The site on this tetratricopeptide repeat-containing protein from Lewinellaceae posed a problem of mixed chemistry: its helices displayed aromatic and aliphatic side chains among charged ones, so a binder had to cover greasy surface without burying charges unpaired. The binder was a 116-residue nanobody, numbered here sequentially rather than by an antibody scheme. All structures and effects on binding were computed predictions, and none was measured.

Target: MTRKERIEAMLLENPKDAFLRFALAKEHEKEGADAGAREIYEQLVQDEPEYVGTYYHLGKTLERLNEQSEAWRIYSEGIRVTRRLGEKHAMSELAGARLELGDEDDFE

Starting nanobody: QLQLVESGGGLVQAGGSMRLSCAASGTIIDSQVGWHRQAPGKQRELVAKIYLGSTIYDDSVKGRFTISRDNTKNTVYLQMNSLKVEDTAVYYCAAISVDDVEKEYWGQGTQVTVSS

Here is the predicted structure of the unmutated complex.
């Protein structure tokens, strides 16, 4: 049984668990299945907007999918959420990733 | 393999504060770490958990308890404020790695007693 299959089995018992859903999306990324990873991360942002780990990884997944404008939007949303929550380390990571994408004028 | 040791429990008056620590024998950077508690005659319940800066709290402790992590010390903390008698329980630290979600590691527990 693959690690992905084990996570899927655990999700049958707790389908909304944010950690398990996040772990599953990471398995999709490891396999190069970025479209699948994106779908899971996007649902996590909707269901658990304060699960701040999602924003960085979704943004990176979107960059690999050549969706730079969406990555900008997701990093920006993550910055707003992490600032509101006082999550300084996560906010700094998101700000750095957004800066690497380019200028605010290019994406607004 | 991964060992977790809780500390910081004891006796405290209602309204008081206490900080629990969970020291891990190895890195926990890729682990979800949580605090659970078990009051006499009750089932063990989740109190709070943390992974990659994301935190989740049971409704009964929201606004009073804060979970945090120091990765340089491989330690997770539970700051408990405005303690109530109903917070009396044995508090357990648990960790689960994102890379091996079937393996869950537990500490021995630390007693927290809140007196009126």
């Amino acid at each position: 049984m693959t690690r992905k299959e084990r996570i899927e089995a655990m999700l049958l018992e707790n389908p909304k668990d944010a950690f398990l859903r996040f772990a599953l999306a990471k398995e999709h990324e490891k396999e190069g299945a970025d479209a699948g990873a994106r779908e899971i991360y996007e649902q996590l942002v909707q269901d658990e907007p304060e699960y701040v780990g999602t924003y960085y990884h979704l943004g990176k997944t979107l960059e690999r999918l050549n969706e730079q404008s969406e990555a900008w939007r997701i990093y920006s949303e993550g910055i707003r959420v992490t600032r509101r929550l006082g999550e300084k380390h996560a906010m700094s990571e998101l700000a750095g990733a957004r800066l690497e994408l380019g200028d605010e004028d290019d994406f607004e | 393999q991964l060992q977790l040791v809780e500390s910081g429990g004891g006796l405290v008056q209602a309204g008081g504060s206490m900080r629990l620590s969970c020291a891990a024998s190895g890195t926990i950077i890729d682990s979800q770490v949580g605090w659970h508690r078990q009051a006499p005659g009750k089932q063990r319940e989740l109190v709070a958990k943390i992974y990659l800066g994301s935190t989740i709290y049971d409704d009964s402790v929201k606004g009073r308890f804060t979970i945090s992590r120091d990765n340089t010390k491989n330690t997770v903390y539970l700051q408990m404020n405005s303690l109530k008698v109903e917070d009396t329980a044995v508090y357990y630290c648990a960790a689960i790695s994102v890379d091996d979600v079937e393996k869950e590691y537990w500490g021995q527990g630390t007693q927290v007693t809140v007196s009126s």

In the starting model, binder Gln32, Tyr51, Ile96 and Val98 surrounded target Phe19, while binder Val101 covered target Ile7, Met10 and Leu20. Each variant was made from the best design so far, the incumbent.

## Variant 1: Q32M, E102D, K103R

Binder Gln32 lay against target Phe19, Glu102 formed a salt bridge with target Arg6, and Lys103 had no consistent partner. In terms of predicted binding, the trio was a large step backward. It could not be placed reliably on the target, and no single mutation could be blamed.

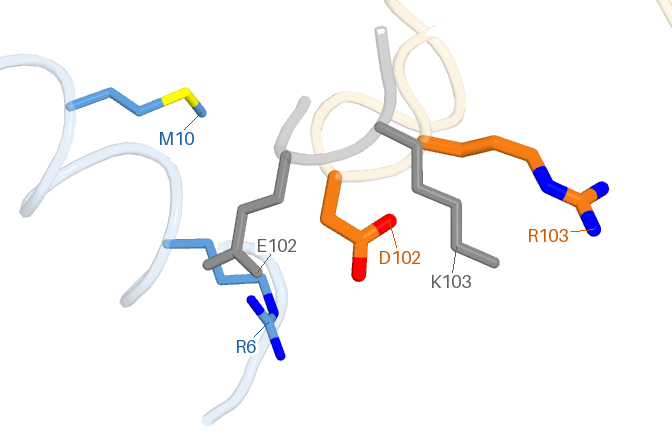
E102D and K103R near target Arg6 and Met10, with old side chains gray, new ones orange and target residues blue. The close-ups each come from a single predicted structure, whose polar contacts are dashed; only those that persist from model to model count as bonds in the text.

## Variant 2: D99T

In CDR3, Asp99 paired with target Lys30 and made a backbone hydrogen bond to target Arg3, but also sat near target Glu27. With D99T in place, the binder was predicted to outbind the incumbent, and the mutation was kept. Thr99 only grazed target Arg3 and Arg6. Binder Val101 gained contact with that Arg6, while binder Glu102 lost its salt bridge. Relief of repulsion from Glu27 may have outweighed the lost pairings.

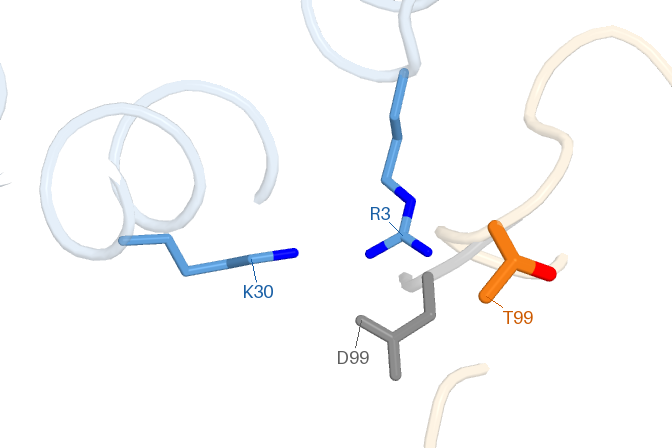
D99T beside target Arg3 and Lys30.

## Variant 3: I96Y

Ile96, early in CDR3, rested against target Phe19. The prediction flagged I96Y as probably far looser than the incumbent. No dependable binding mode emerged; perhaps a tyrosine ring was too large for the space beside Phe19.

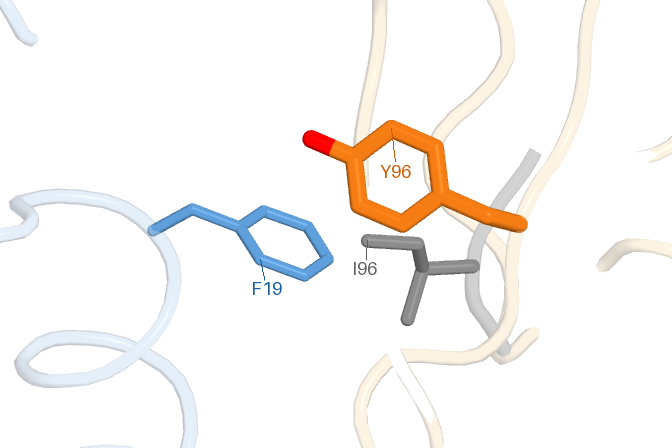
I96Y next to target Phe19.

## Variant 4: S54N, I96T, V98D

Binder Ser54 touched target Tyr51 and hydrogen-bonded to the backbone of target Gly53, while binder Ile96 and Val98 both met target Phe19. Under these mutations, computed affinity went down sharply. The model found no convincing complex. Making two of the ring's hydrophobic neighbours polar was a plausible cause, though the effects were not separated.

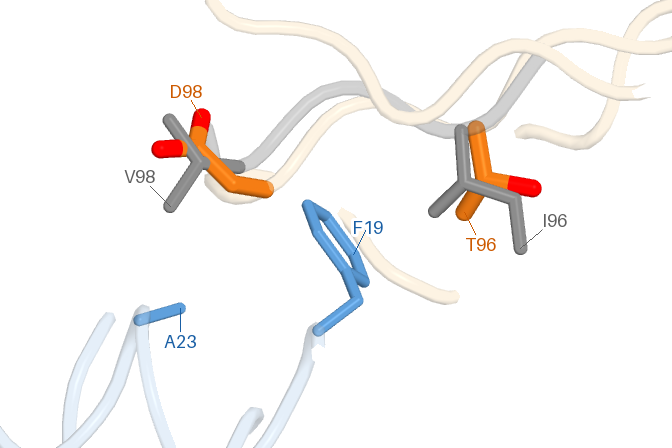
V98D and I96T, overlaid on the earlier pose, with target Phe19 and Ala23.

## Variant 5: I56L, T99S, V101D

Binder Ile56 contacted target Tyr51, Thr99 skimmed target Arg3 and Arg6, and Val101 sat among target Arg6, Ile7, Met10 and Leu20. These mutations likely made a much poorer binder, by prediction. Its placement was unresolved. Asp101 was the natural suspect, since stripping water from a carboxylate on a mostly greasy patch is costly, but it was never tested alone.

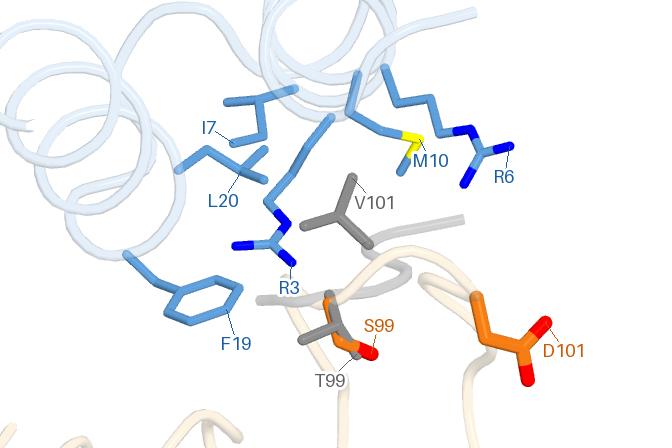
V101D and T99S, overlaid on the earlier pose, with target Arg3, Arg6, Ile7, Met10 and Leu20.

## Variant 6: G53W

In CDR2, Gly53 made only glancing contact with target Val52 and Glu87. In terms of modelled binding, G53W was an improvement, and it joined D99T in the incumbent. The new indole lay against target His89, presumably covering surface that glycine, lacking a side chain, had left open.

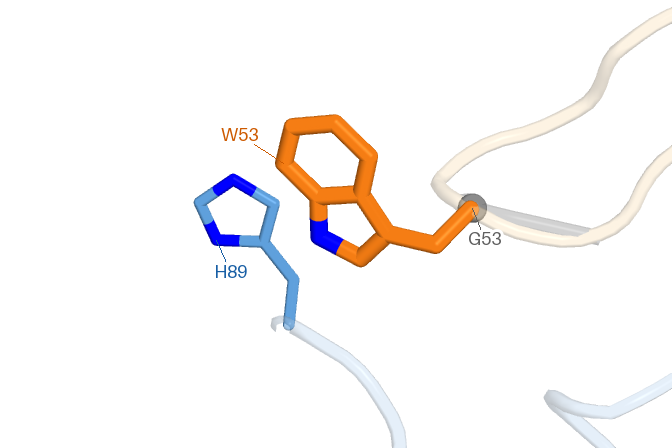
G53W beside target His89.

## Variant 7: Y51I, I56W, V98M

Binder Tyr51 met target Phe19 and Phe22, Ile56 met the target's own Tyr51, and Val98 touched target Phe19. With all three mutations in place, the binder was expected to underperform the incumbent badly. The complex was too uncertain to interpret. All the replacements were hydrophobic, suggesting that greasiness without the matching shape was insufficient.

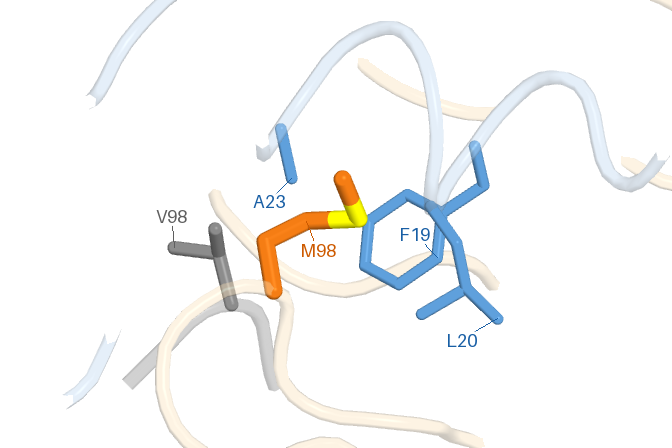
V98M, overlaid on the earlier pose, with target Phe19, Leu20 and Ala23.

## Variant 8: I96L

This mutation exchanged binder Ile96, against target Phe19, for its isomer. The calculation flagged I96L as probably much looser than the incumbent. Leu96 still reached Phe19, and binder Ile56 gained target Ala18, but binder Val101 lost target Leu20 and binder Lys62 lost a salt bridge to target Glu50. Moving the side chain's branch point may have changed how the whole nanobody was seated.

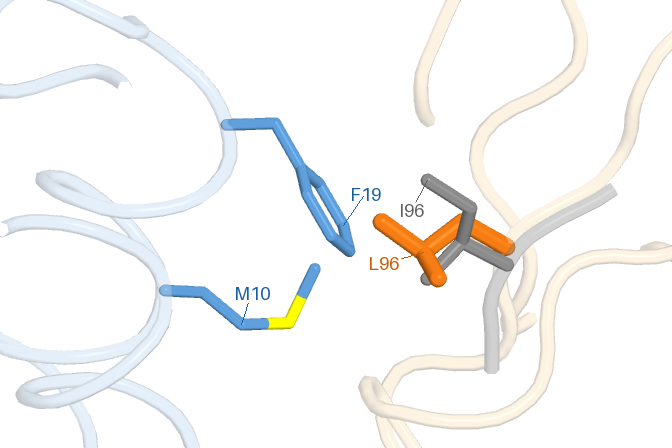
I96L with target Met10 and Phe19.

## Variant 9: Y51F

Y51F removed the hydroxyl from binder Tyr51, which leaned on target Phe19 and Phe22. Under this mutation, predicted affinity held about steady, so the incumbent stayed. Phe51 kept both partners and added target Tyr51. Other contacts appeared, including binder Leu52 with target Phe22, while the bridge from binder Lys62 to target Glu50 disappeared. The hydroxyl seemed dispensable.

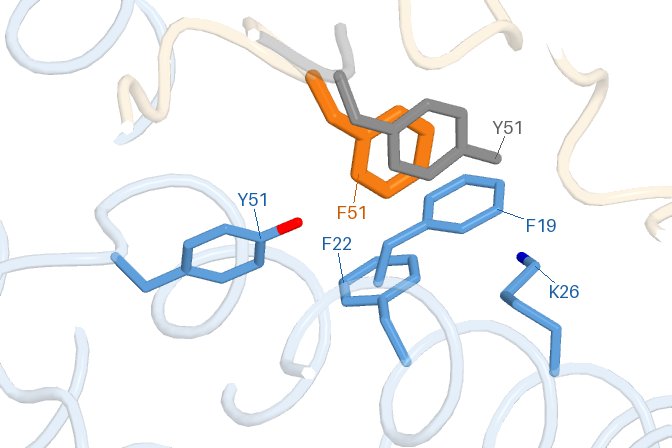
Y51F among target Phe19, Phe22, Lys26 and Tyr51.

## Variant 10: W53E

Binder Trp53 had been resting on target His89. W53E gave what was likely a far poorer binder in the model. No trustworthy pose remained. Losing the broad ring probably hurt, and the new negative charge may also have been repelled by target Glu93.

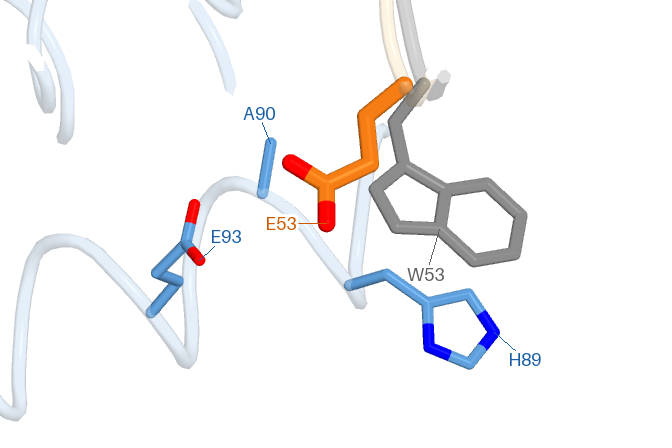
W53E, overlaid on the earlier pose, with target His89, Ala90 and Glu93.

## Variant 11: Y51V, L52M, E102A

Binder Tyr51 contacted target Phe19 and Phe22, Leu52 only brushed target Lys26, and Glu102 lay against target Arg6 and Met10. In terms of predicted binding, the set improved on the incumbent, and all three mutations were carried forward.

The nanobody shifted. Its Met52 nestled among target Ala18, Phe19, Phe22, Leu44 and Tyr51, with a main-chain hydrogen bond to target Gly53. Binder Val51 met target Tyr51, and Ala102 retained only faint contact. Binder Asp30 gained a salt bridge to target Lys26, while binder Lys49 lost its bridge to target Asp17 and binder Trp53 left target His89. A smaller residue at 51 may have let flexible methionine reach into the aromatic cluster, though this variant could not apportion credit.

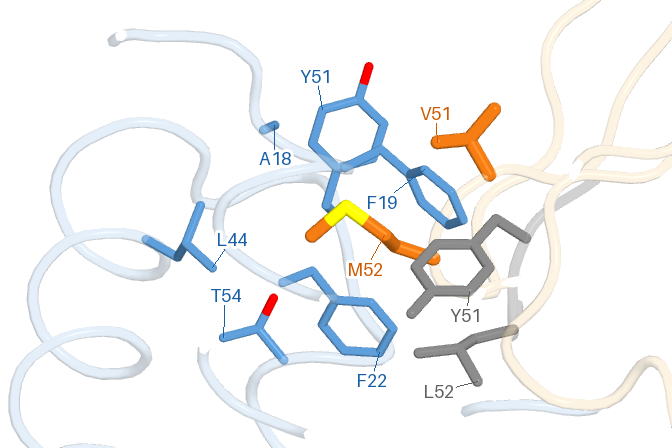
L52M and Y51V, with the old binder overlaid on the new pose, among target Ala18, Phe19, Phe22, Leu44 and Tyr51.

## Variant 12: M52L, W53G, I96Q

Binder Met52 occupied that cluster, Trp53 now lay against target Gly53, Tyr56, Ala90 and Glu93, and Ile96 still touched target Phe19. With these mutations in place, the modelled binder appeared to fall far short of the incumbent. It had no well-defined placement. Three packing residues changed at once, so any of them could have mattered.

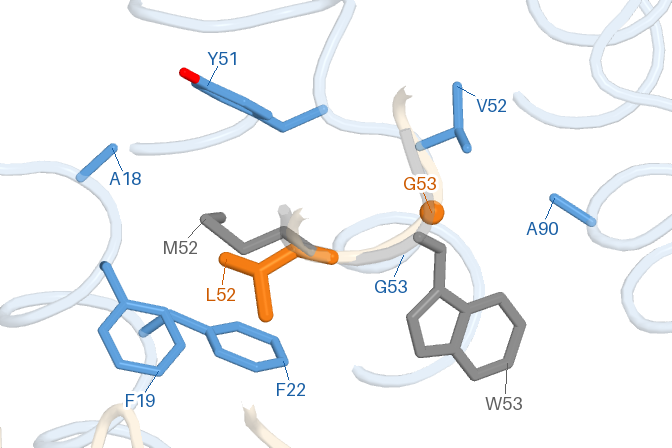
M52L and W53G, overlaid on the earlier pose, with target Phe19, Phe22, Tyr51, Gly53 and Ala90.

## Variant 13: V51F

Binder Val51 sat against target Tyr51. V51F was flagged in the prediction as probably far looser than the incumbent. The pose moved again: Phe51 took up target Phe19 and Phe22, and the earlier contacts with target Asp17 and His89 returned, while binder Asp30 lost target Phe22 and Lys26. A ring at 51 apparently favored the older arrangement, which would explain why phenylalanine could stand in for tyrosine but not for valine.

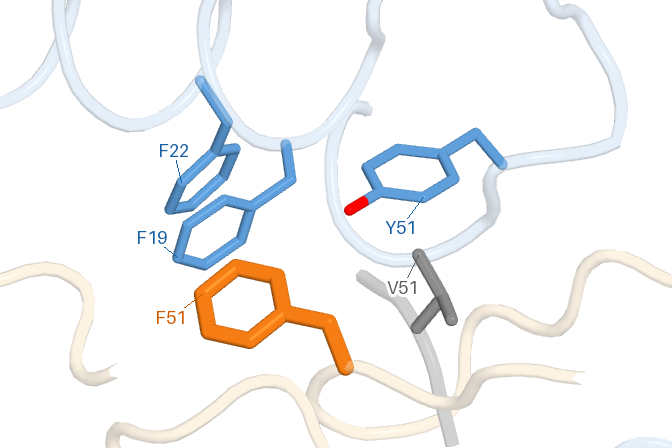
V51F with target Phe19, Phe22 and Tyr51.

## Variant 14: D30Y, S31E, I56V

In CDR1, Asp30 touched target Phe22, paired with target Lys26 and hydrogen-bonded to target His57. Binder Ser31 and Ile56 lightly contacted target Phe19 and Tyr51, respectively. Under these mutations, expected affinity dropped steeply. No reliable complex was obtained. Loss of the aspartate's polar partnerships was a reasonable explanation, although the other mutations may have contributed.

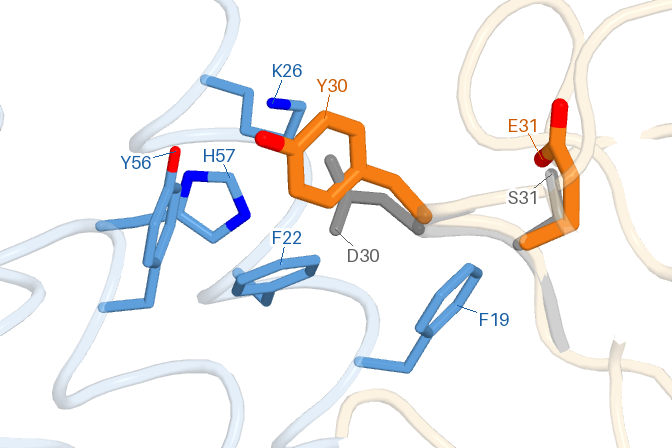
D30Y and S31E, overlaid on the earlier pose, with target Phe19, Phe22, Lys26 and His57.

## Variant 15: V51L, S54Y, I56Y

Binder Val51, Ser54 and, marginally, Ile56 all touched target Tyr51, and the serine also hydrogen-bonded to the backbone of target Glu50 and Val52. The computed result was likely a much poorer binder. Its orientation was uncertain. Enlarging three side chains around one target ring may have crowded it, besides removing the serine's bonds.

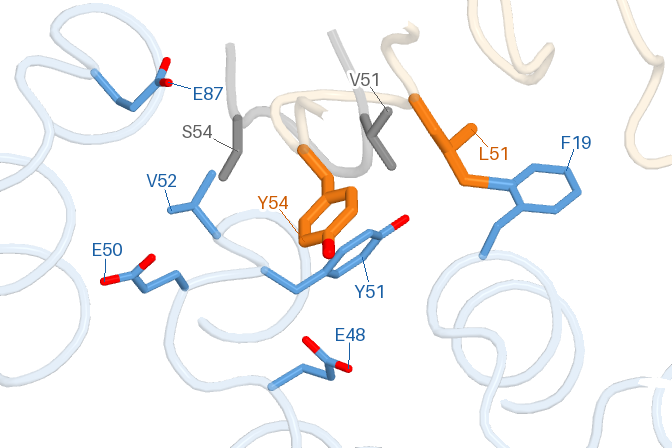
S54Y and V51L near target Phe19, Glu50, Tyr51, Val52 and Glu87.

## Variant 16: I56F

Binder Ile56 only just reached target Tyr51. In terms of predicted binding, I56F was a major step backward. The model settled on no credible pose. So slight an original contact did not explain the loss, though there may have been no room for a rigid ring.

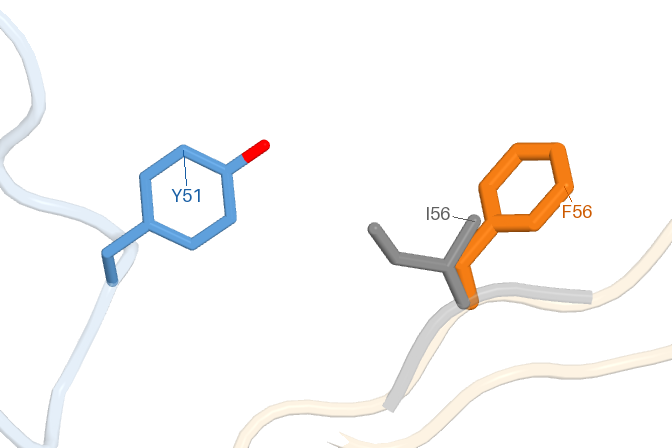
I56F, overlaid on the earlier pose, beside target Tyr51.

## Variant 17: W53L

Binder Trp53 spanned target Gly53, Tyr56, Ala90 and Glu93. With W53L in place, the binder was predicted to underperform the incumbent by a wide margin. It could not be positioned with confidence. Leucine, although hydrophobic, was probably too small to cover the surface that the flat indole had.

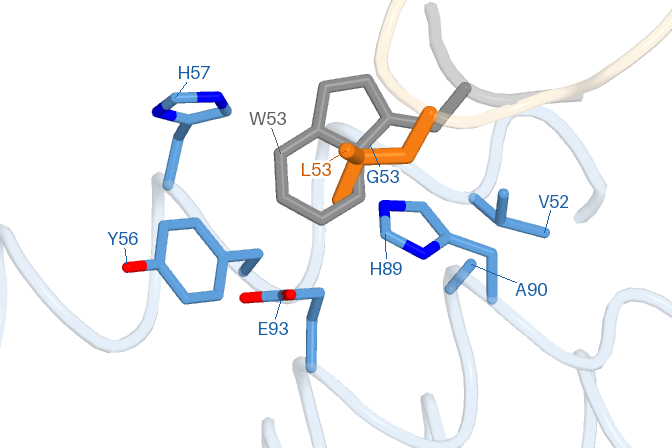
W53L among target Gly53, Tyr56, His89, Ala90 and Glu93.

## The best design and what the site favored

Variant 11 was the best overall, carrying Y51V, L52M, G53W, D99T and E102A. It was predicted to bind far better than the start, with a confidently modelled interface.

Final nanobody: QLQLVESGGGLVQAGGSMRLSCAASGTIIDSQVGWHRQAPGKQRELVAKIVMWSTIYDDSVKGRFTISRDNTKNTVYLQMNSLKVEDTAVYYCAAISVTDVAKEYWGQGTQVTVSS

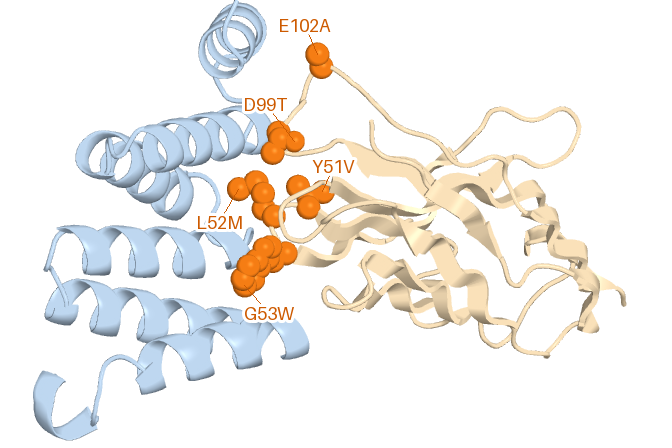
The final complex, with the target pale blue, the binder pale orange and side chains differing from the start as orange spheres.

The predictions favored closely fitted hydrophobic packing around target Phe19, Phe22 and Tyr51. In CDR2, that meant small Val51 paired with flexible Met52, followed by broad, aromatic Trp53. In CDR3, it meant compact, branched Ile96, Val98 and Val101 around target Phe19. Single mutations supported the choices at binder positions 51, 53 and 96, whereas the others rested on contacts and combined mutations.

Around this core, the preferred design matched polar groups: binder Asp30 with target Lys26 and His57, Ser54 with the target backbone, and Thr55 with target Glu87. Neutral threonine was favored over aspartate at binder position 99. The predictions argued against rings at binder positions 51 and 56 in the final pose, smaller residues at 53, even a leucine at 96 and, less certainly, negative charge at 98 or 101.